# A minibinder against a DUF4347 domain-containing protein

The target is a DUF4347 domain-containing protein from *Dolichospermum circinale*.

Target sequence: MSSSTKTVVFIDPSVQDYQNLVNQVKPGTLLFLLNGNQNGIQQITQNLSGLTNIDSVQIISQGAEGSLSLGSIVLNSANLSNYTSQL

Starting binder sequence: ERKATLDIVFVDDEGNFFDPAEFRRSKETLAVARFLEQLVKKTLGPDSVSVRTIFPLNGDDTEDYRFQ

Folding the sequences together gives this model.
């Protein structure tokens, strides 16, 4: 495990075969599986809060052009304003 | 001083990753990506977070599914 690279991975459970992705994440990576019953934006910010020396953040989720499932929500250009308070 | 990268990986309902070229042409997709970039940048700190699309495997040496 290289101490020079810190990667955080968020995987949304909407992804087909997400358990397979969980099993393939490299050792040493901070892995968070989002809870599908809770707002994914809040989960991402809560889990990133307080972390230091992070080189890479990856967010993996099922989506389509213009939309992305994150926990209990589907984020798209039409509803971004509903979540600006979390910025 | 470190700069963090943010990679947002869109996966379709068949488990395929979206083509980065199509990703960059969609204003709606870019708006979602910019929002997530701002979210992560604010949470981790101000200095540099860039958004890119990751291909999960390059097809070479098919034994590894790894994130860049």
């Amino acid at each position: 495990m290289s101490s020079s690279t810190k990667t955080v991975v968020f995987i949304d459970p909407s992804v087909q075969d997400y358990q397979n992705l969980v099993n393939q994440v490299k050792p040493g990576t901070l892995l968070f599986l989002l809870n599908g019953n809770q707002n994914g934006i809040q989960q991402i910010t809560q889990n990133l809060s307080g972390l230091t020396n992070i080189d890479s953040v990856q967010i993996i989720s099922q989506g389509a052009e213009g939309s992305l499932s994150l926990g209990s929500i589907v984020l798209n250009s039409a509803n971004l304003s509903n979540y600006t308070s979390q910025l | 001083e470190r700069k963090a990268t943010l990679d947002i990986v869109f996966v379709d309902d068949e488990g395929n990753f979206f083509d980065p070229a199509e990703f960059r042409r969609s204003k709606e997709t870019l708006a979602v990506a910019r929002f997530l970039e701002q979210l992560v940048k604010k949470t981790l700190g101000p200095d540099s977070v860039s958004v890119r699309t990751i291909f999960p495997l390059n097809g070479d040496d098919t034994e590894d599914y790894r994130f860049q």

All structures and binding effects described here come from computation, and none has been measured in the laboratory.

## The first strand and its surroundings

The first step, L6→M in the binder, is predicted to be deleterious. L6 lies on the binder's first strand, which pairs with a target strand, and its side chain rests against target V57 and I59. Methionine only grazes them, and binder V11 loses contact with target S61. A flexible, unbranched chain probably fills this spot less well than leucine. The starting design remains the parent sequence, the one on which the next substitution is made.

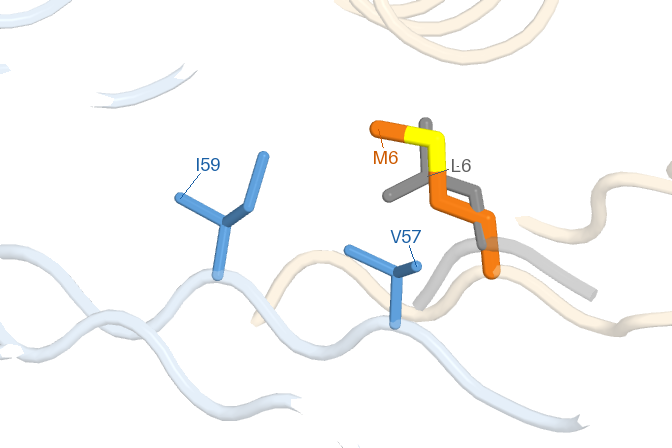
L6→M beside target V57 and I59, with the old side chain in gray, the new one in orange and target residues in blue. These views use one predicted model apiece and draw its polar contacts as dashes; the text follows the consensus of the predictions, so the two can differ.

Step 2 combines I8→Y with Y65→L and is strongly disfavored by the calculation. I8, on the same strand, brushes target I59 and L68, while the larger tyrosine manages only a light touch on I59. In the binder's C-terminal loop, Y65 lies against target L21, a contact that leucine does not hold. Either substitution could be responsible.

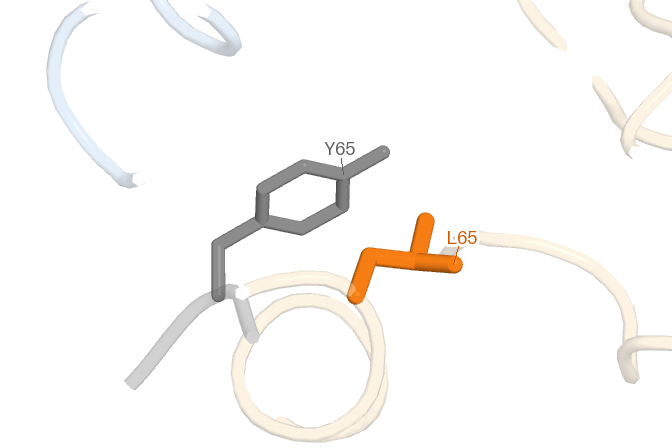
Y65→L, with the old binder overlaid on the new pose and no target residue near enough to draw.

## The second helix and the C-terminal loop

T29→Y, in step 3, is predicted to be deleterious. From the binder's second helix, T29 hydrogen-bonds to the backbone of target G66. Tyrosine loses that bond, and nearby binder S26 lets go of target E65. Tyrosine has a hydroxyl too, but presumably carries it too far out to serve the same partner.

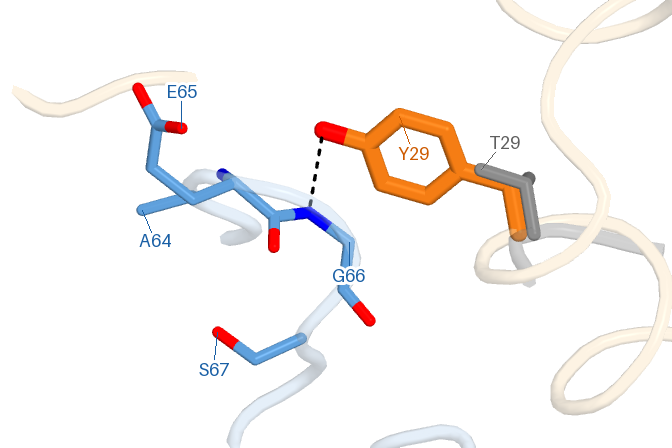
T29→Y beside target A64, E65, G66 and S67.

The calculation strongly disfavors step 4, L6→A with F35→L. Alanine is too short to keep the strand's contacts with target V57 and I59. On the second helix, F35 covers a largely hydrophobic patch of target I41, L75, L80, Y83 and L87; leucine gives up I41 and L87 but adds T84. Given step 1, the loss of L6 is a reasonable suspect, though this pair cannot establish it.

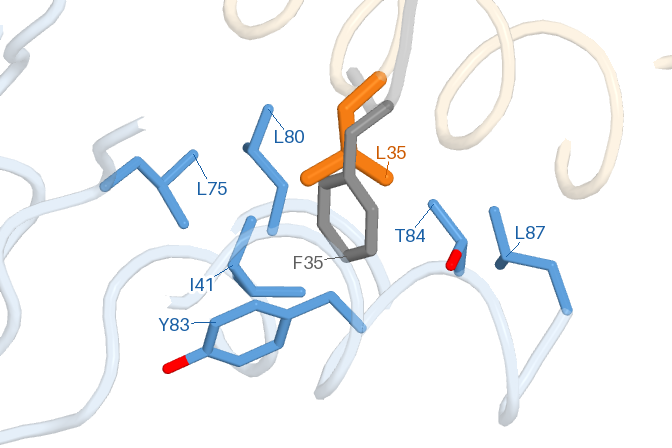
F35→L among target I41, L75, L80, Y83, T84 and L87.

In step 5, R66→Q and F67→E together are predicted to be neutral, and the parent sequence is kept. Neither arginine nor glutamine at position 66 has a lasting contact with the target. F67 sits against target V25, Q58 and I60, and glutamate abandons them all. That this costs so little suggests the end of the loop contributes less than its contacts imply.

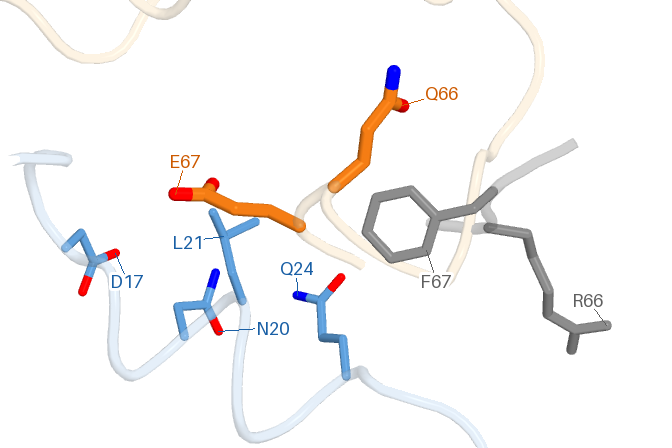
F67→E and R66→Q near target D17, N20, L21 and Q24, with the old binder overlaid on the new pose.

Step 6, I8→T with Y65→R, is predicted to be strongly deleterious. Neither new side chain engages the target steadily, so the light contacts of I8 and the contact between Y65 and target L21 disappear. The binder shifts, and its D7 loses backbone hydrogen bonding to target I59. Both substitutions put more polar groups beside hydrophobic surface, and their effects cannot be separated.

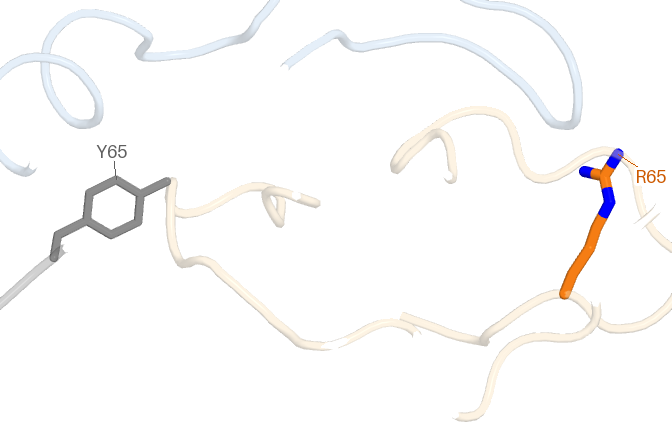
Y65→R, with the old binder overlaid on the new pose and no target residue within drawing range.

## The hydrophobic surface beneath strand and helix

L6→I is disfavored by the calculation in step 7. Where leucine meets both V57 and I59 of the target, isoleucine just skims V57. Binder V11 again loses target S61, although binder D13 gains a hydrogen bond to target Q62. The two side chains are isomers, so shape is the likely issue: leucine branches farther from the backbone, apparently where this surface can use the bulk.

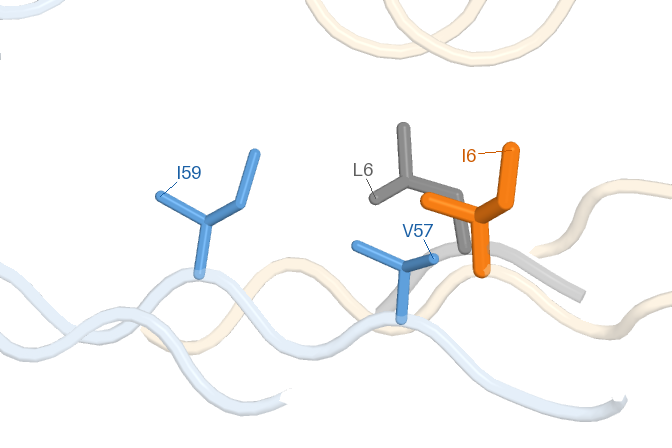
L6→I beside target V57 and I59.

For step 8, F35→T, the predicted effect is neutral, so it is not adopted. Of the broad patch covered by phenylalanine, threonine reaches only target L80. Meanwhile, binder L39 picks up target Y83 and binder T43 picks up target S49, which may compensate. A large aromatic ring seems dispensable at position 35.

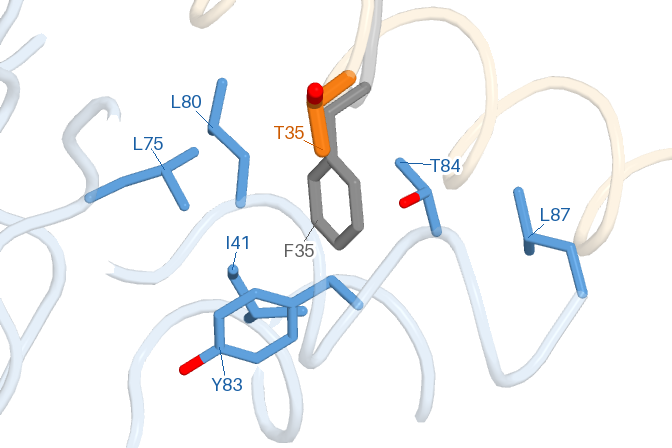
F35→T among target I41, L75, L80, Y83, T84 and L87.

Step 9 introduces Q38→W, which is predicted to be deleterious. Q38, on the second helix, has only a glancing contact with target L87, whereas tryptophan lies against both T84 and L87. Binder F35, however, trades L87 for T84, and binder V11 loses target S61. The new ring may be displacing a neighbor's contact more than adding useful surface.

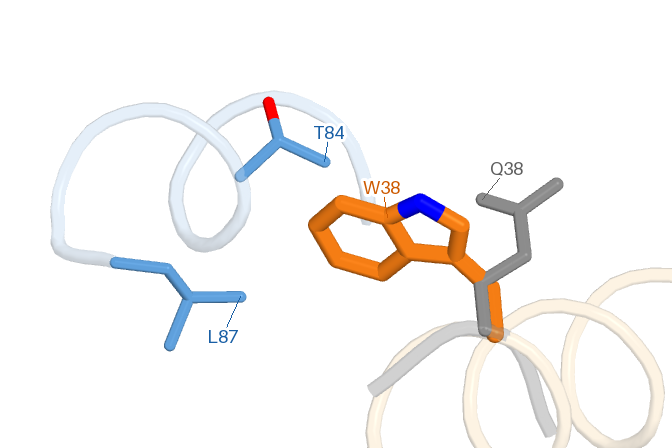
Q38→W beside target T84 and L87.

Pairing I8→T with A31→P in step 10 is strongly disfavored. Proline settles against target S77, which alanine only brushed, while threonine again makes no lasting contact. The pose shifts: binder T5 loses its backbone hydrogen bonds to target D55 and V57, and binder S50 takes them over. Proline can distort a helix, but the pose also moved in step 6, so the shared I8→T may be what unsettles the strand.

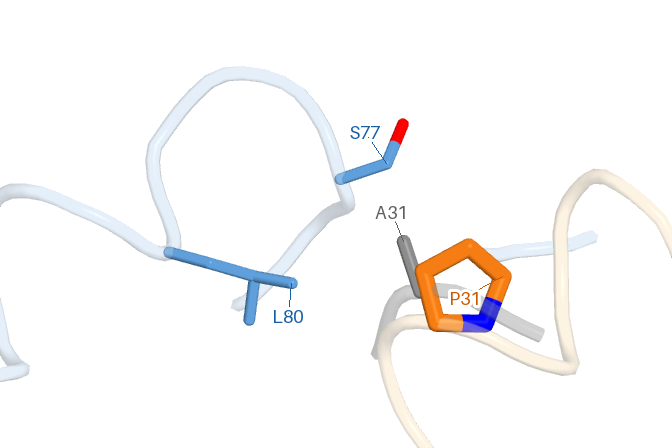
A31→P beside target S77 and L80.

Step 11, F35→L with Q38→E, is predicted to be beneficial. Leucine contacts target L75, L80, Y83 and T84, as in step 4. Glutamate lies against target L87 more closely than glutamine did, and binder L39 gains target I44. The smaller residue at 35 may let the helix seat differently, but neither substitution is tested alone, so the credit belongs to the pair. Both enter the new parent sequence.

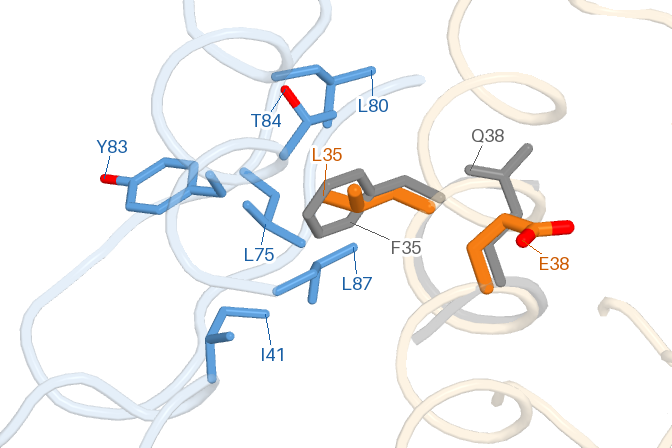
F35→L and Q38→E among target I41, L75, L80, Y83, T84 and L87.

## Around the target's G63 to L68 segment

The calculation disfavors F17→Y in step 12. In the current parent sequence, this binder loop residue rests against target A64, but tyrosine forms no persistent contact. Binder F10 also loses target S67, and binder D13 loses its hydrogen bond to the backbone of target Q16. The added hydroxyl may be awkward to bury, prompting the loop to rearrange.

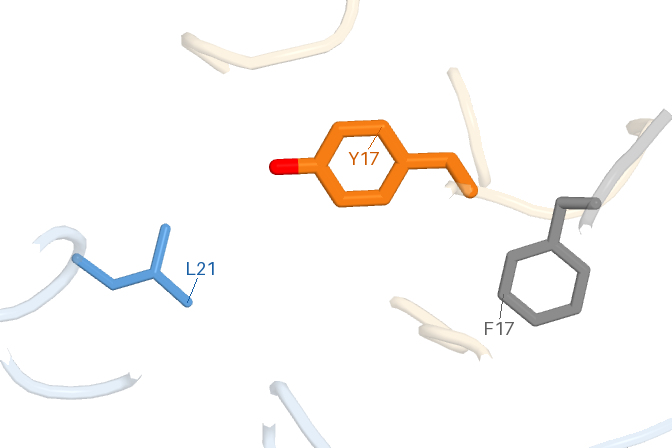
F17→Y with target L21, the old binder overlaid on the new pose.

In step 13, T29→S with V32→I is predicted to be strongly deleterious. Serine preserves the hydrogen bond to target G66, and isoleucine extends valine's contacts with target G66 and L75 to S67, L68 and L80. These local contacts do not explain the penalty. Crowding under the helix is one possibility, since binder F10 loses target S67 and binder D13 loses target Q16.

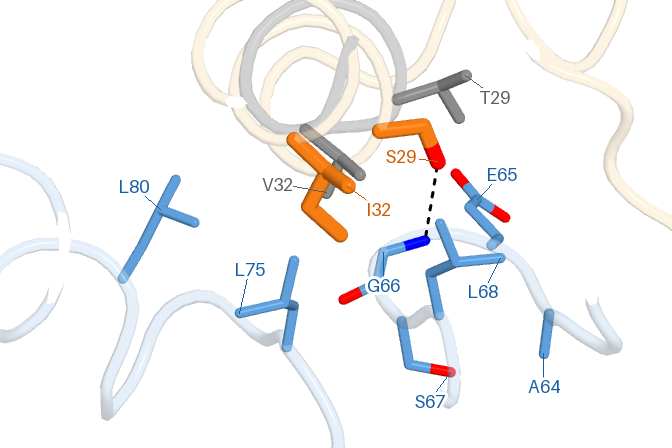
V32→I and T29→S with target A64, E65, G66, S67, L68, L75 and L80.

L36→Y and Y65→P, the substitutions of step 14, are strongly disfavored by the calculation. L36 on the second helix sits against target I59 and L75. Tyrosine keeps I59, exchanges L75 for L70 and hydrogen-bonds to target S61, while binder V11 loses its side-chain contact with that serine. Proline forfeits everything Y65 offers in this parent sequence: contact with target L21 and I60 and a hydrogen bond to target Q58. Either an oversized ring or the detached loop residue could account for the result.

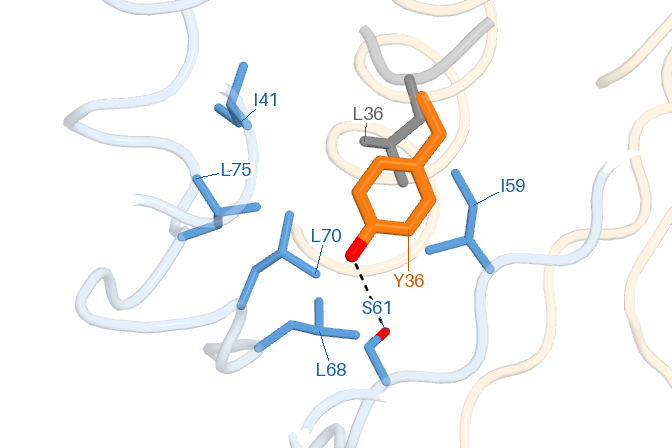
L36→Y among target I41, I59, S61, L68, L70 and L75.

Step 15 makes D12→G, and the calculation favors it. Position 12 is in the loop just past the first strand, and both residues only graze target G63. Binder R2 gains contact with target D55, while binder D13 loses target Q16 and binder V40 loses target L48, so the contacts offer no clear explanation. Glycine may ease the turn, or removing a charge may help. It joins L35 and E38 in the parent sequence.

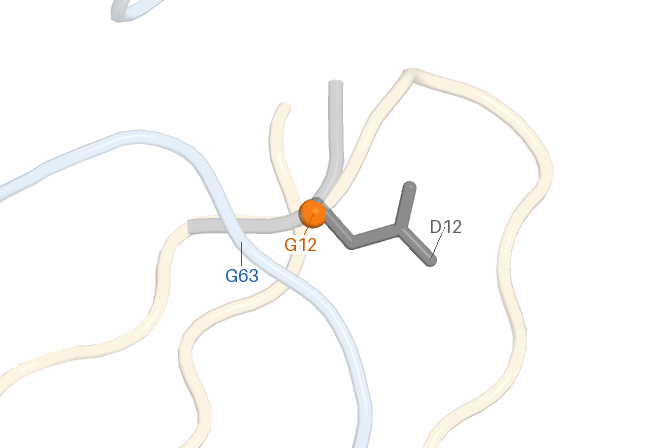
D12→G beside target G63.

## The strand ends, the helix face and an outlying loop

T5→H with F10→M, in step 16, is predicted to be strongly deleterious. Histidine retains the backbone hydrogen bonds to target D55 and V57, which need no particular side chain. At the strand's other end, F10 contacts target S67 and L68, but methionine keeps only L68. Losing the flat ring is a plausible cause, although histidine cannot be cleared.

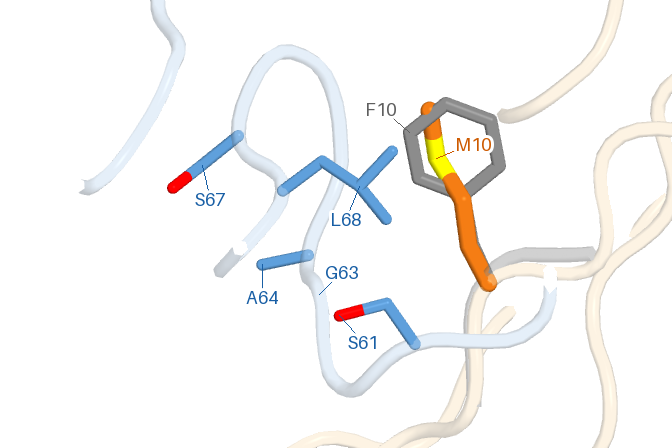
F10→M with target S61, G63, A64, S67 and L68.

Step 17 restores phenylalanine through L35→F and adds N58→E, a combination the calculation disfavors. The ring regains target I41 and L87 on top of leucine's contacts, but binder L39 loses target I44, and binder F23 loses target A64. Position 58, in a binder loop, has no sustained contact with the target as either residue. Wider coverage at 35 does not yield a better design in this pairing.

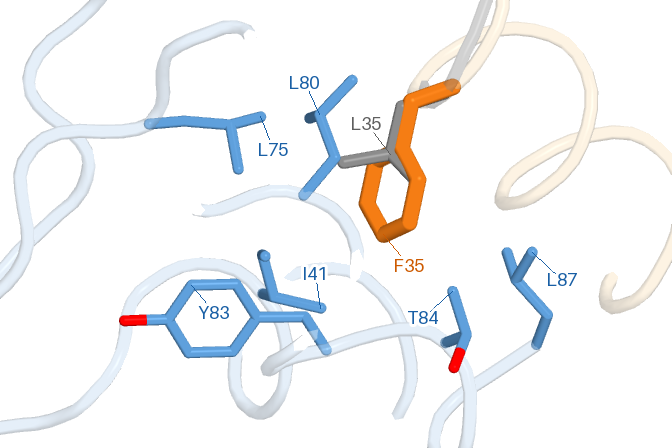
L35→F among target I41, L75, L80, Y83, T84 and L87.

On its own, in step 18, N58→E is also predicted to be deleterious. Glutamate still does not engage the target, yet binder A4 loses target I54 and binder D13 loses its hydrogen bond to target Q62. Any effect is presumably indirect, through loop shape or charge. Since this substitution carries a cost alone, step 17 cannot be blamed on phenylalanine.

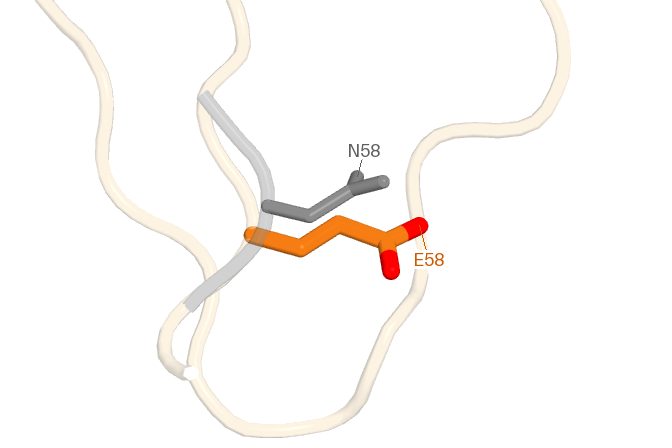
N58→E, with no target residue close enough to draw.

## The complete interface

The best design overall is the parent sequence from step 15, carrying D12→G, F35→L and Q38→E. It is favored over the starting design, and its interface is modelled with confidence.

Final binder sequence: ERKATLDIVFVGDEGNFFDPAEFRRSKETLAVARLLEELVKKTLGPDSVSVRTIFPLNGDDTEDYRFQ

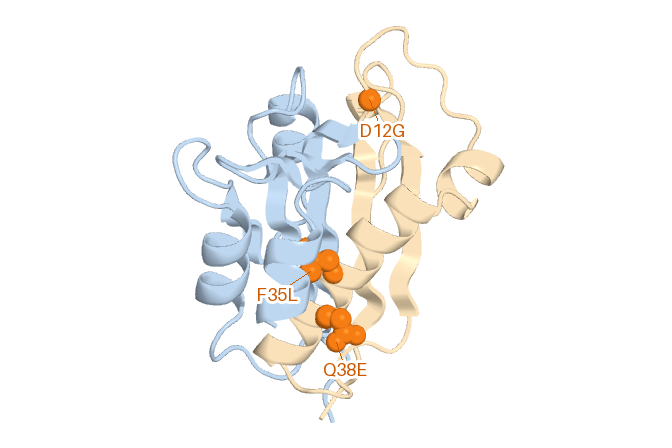
The final complex, with the target in pale blue, the binder in pale orange and side chains that differ from the start as orange spheres.

The predictions favor a binder that extends the target's sheet. Binder T5, D7, V9 and V11 make backbone hydrogen bonds along target D55 to G63, and binder R2 adds a salt bridge to D55. Leucine is preferred at position 6, against target V57 and I59, where even methionine and isoleucine fare worse. I8 and F10 are worth keeping, though their replacements were only tested in pairs. Just beyond the strand, the calculation prefers glycine to aspartate at 12 and phenylalanine to tyrosine at 17.

On the second helix, the predictions favor the short hydroxyl-bearing T29 at the backbone of target G66. The aliphatic V32, L35, L36 and L39 then cover the hydrophobic surface around target I41, I44, I59, L68, L75, L80 and Y83. Position 35 tolerates a range of sizes, with leucine favored in combination with E38. In the C-terminal loop, Y65 meets target L21 and Q58, and every pair that removes it is strongly disfavored, whereas R66 and F67 appear replaceable.

What the predictions discourage is disturbing the strand pairing, placing bulky aromatics at 29 or 38, and putting glutamate at 58. Pairs that enlarge 32 or 36, or introduce proline at 31, also fare poorly. On this target, a side chain that gains contacts often costs its neighbors theirs, so the fit of strand and helix together is the better guide.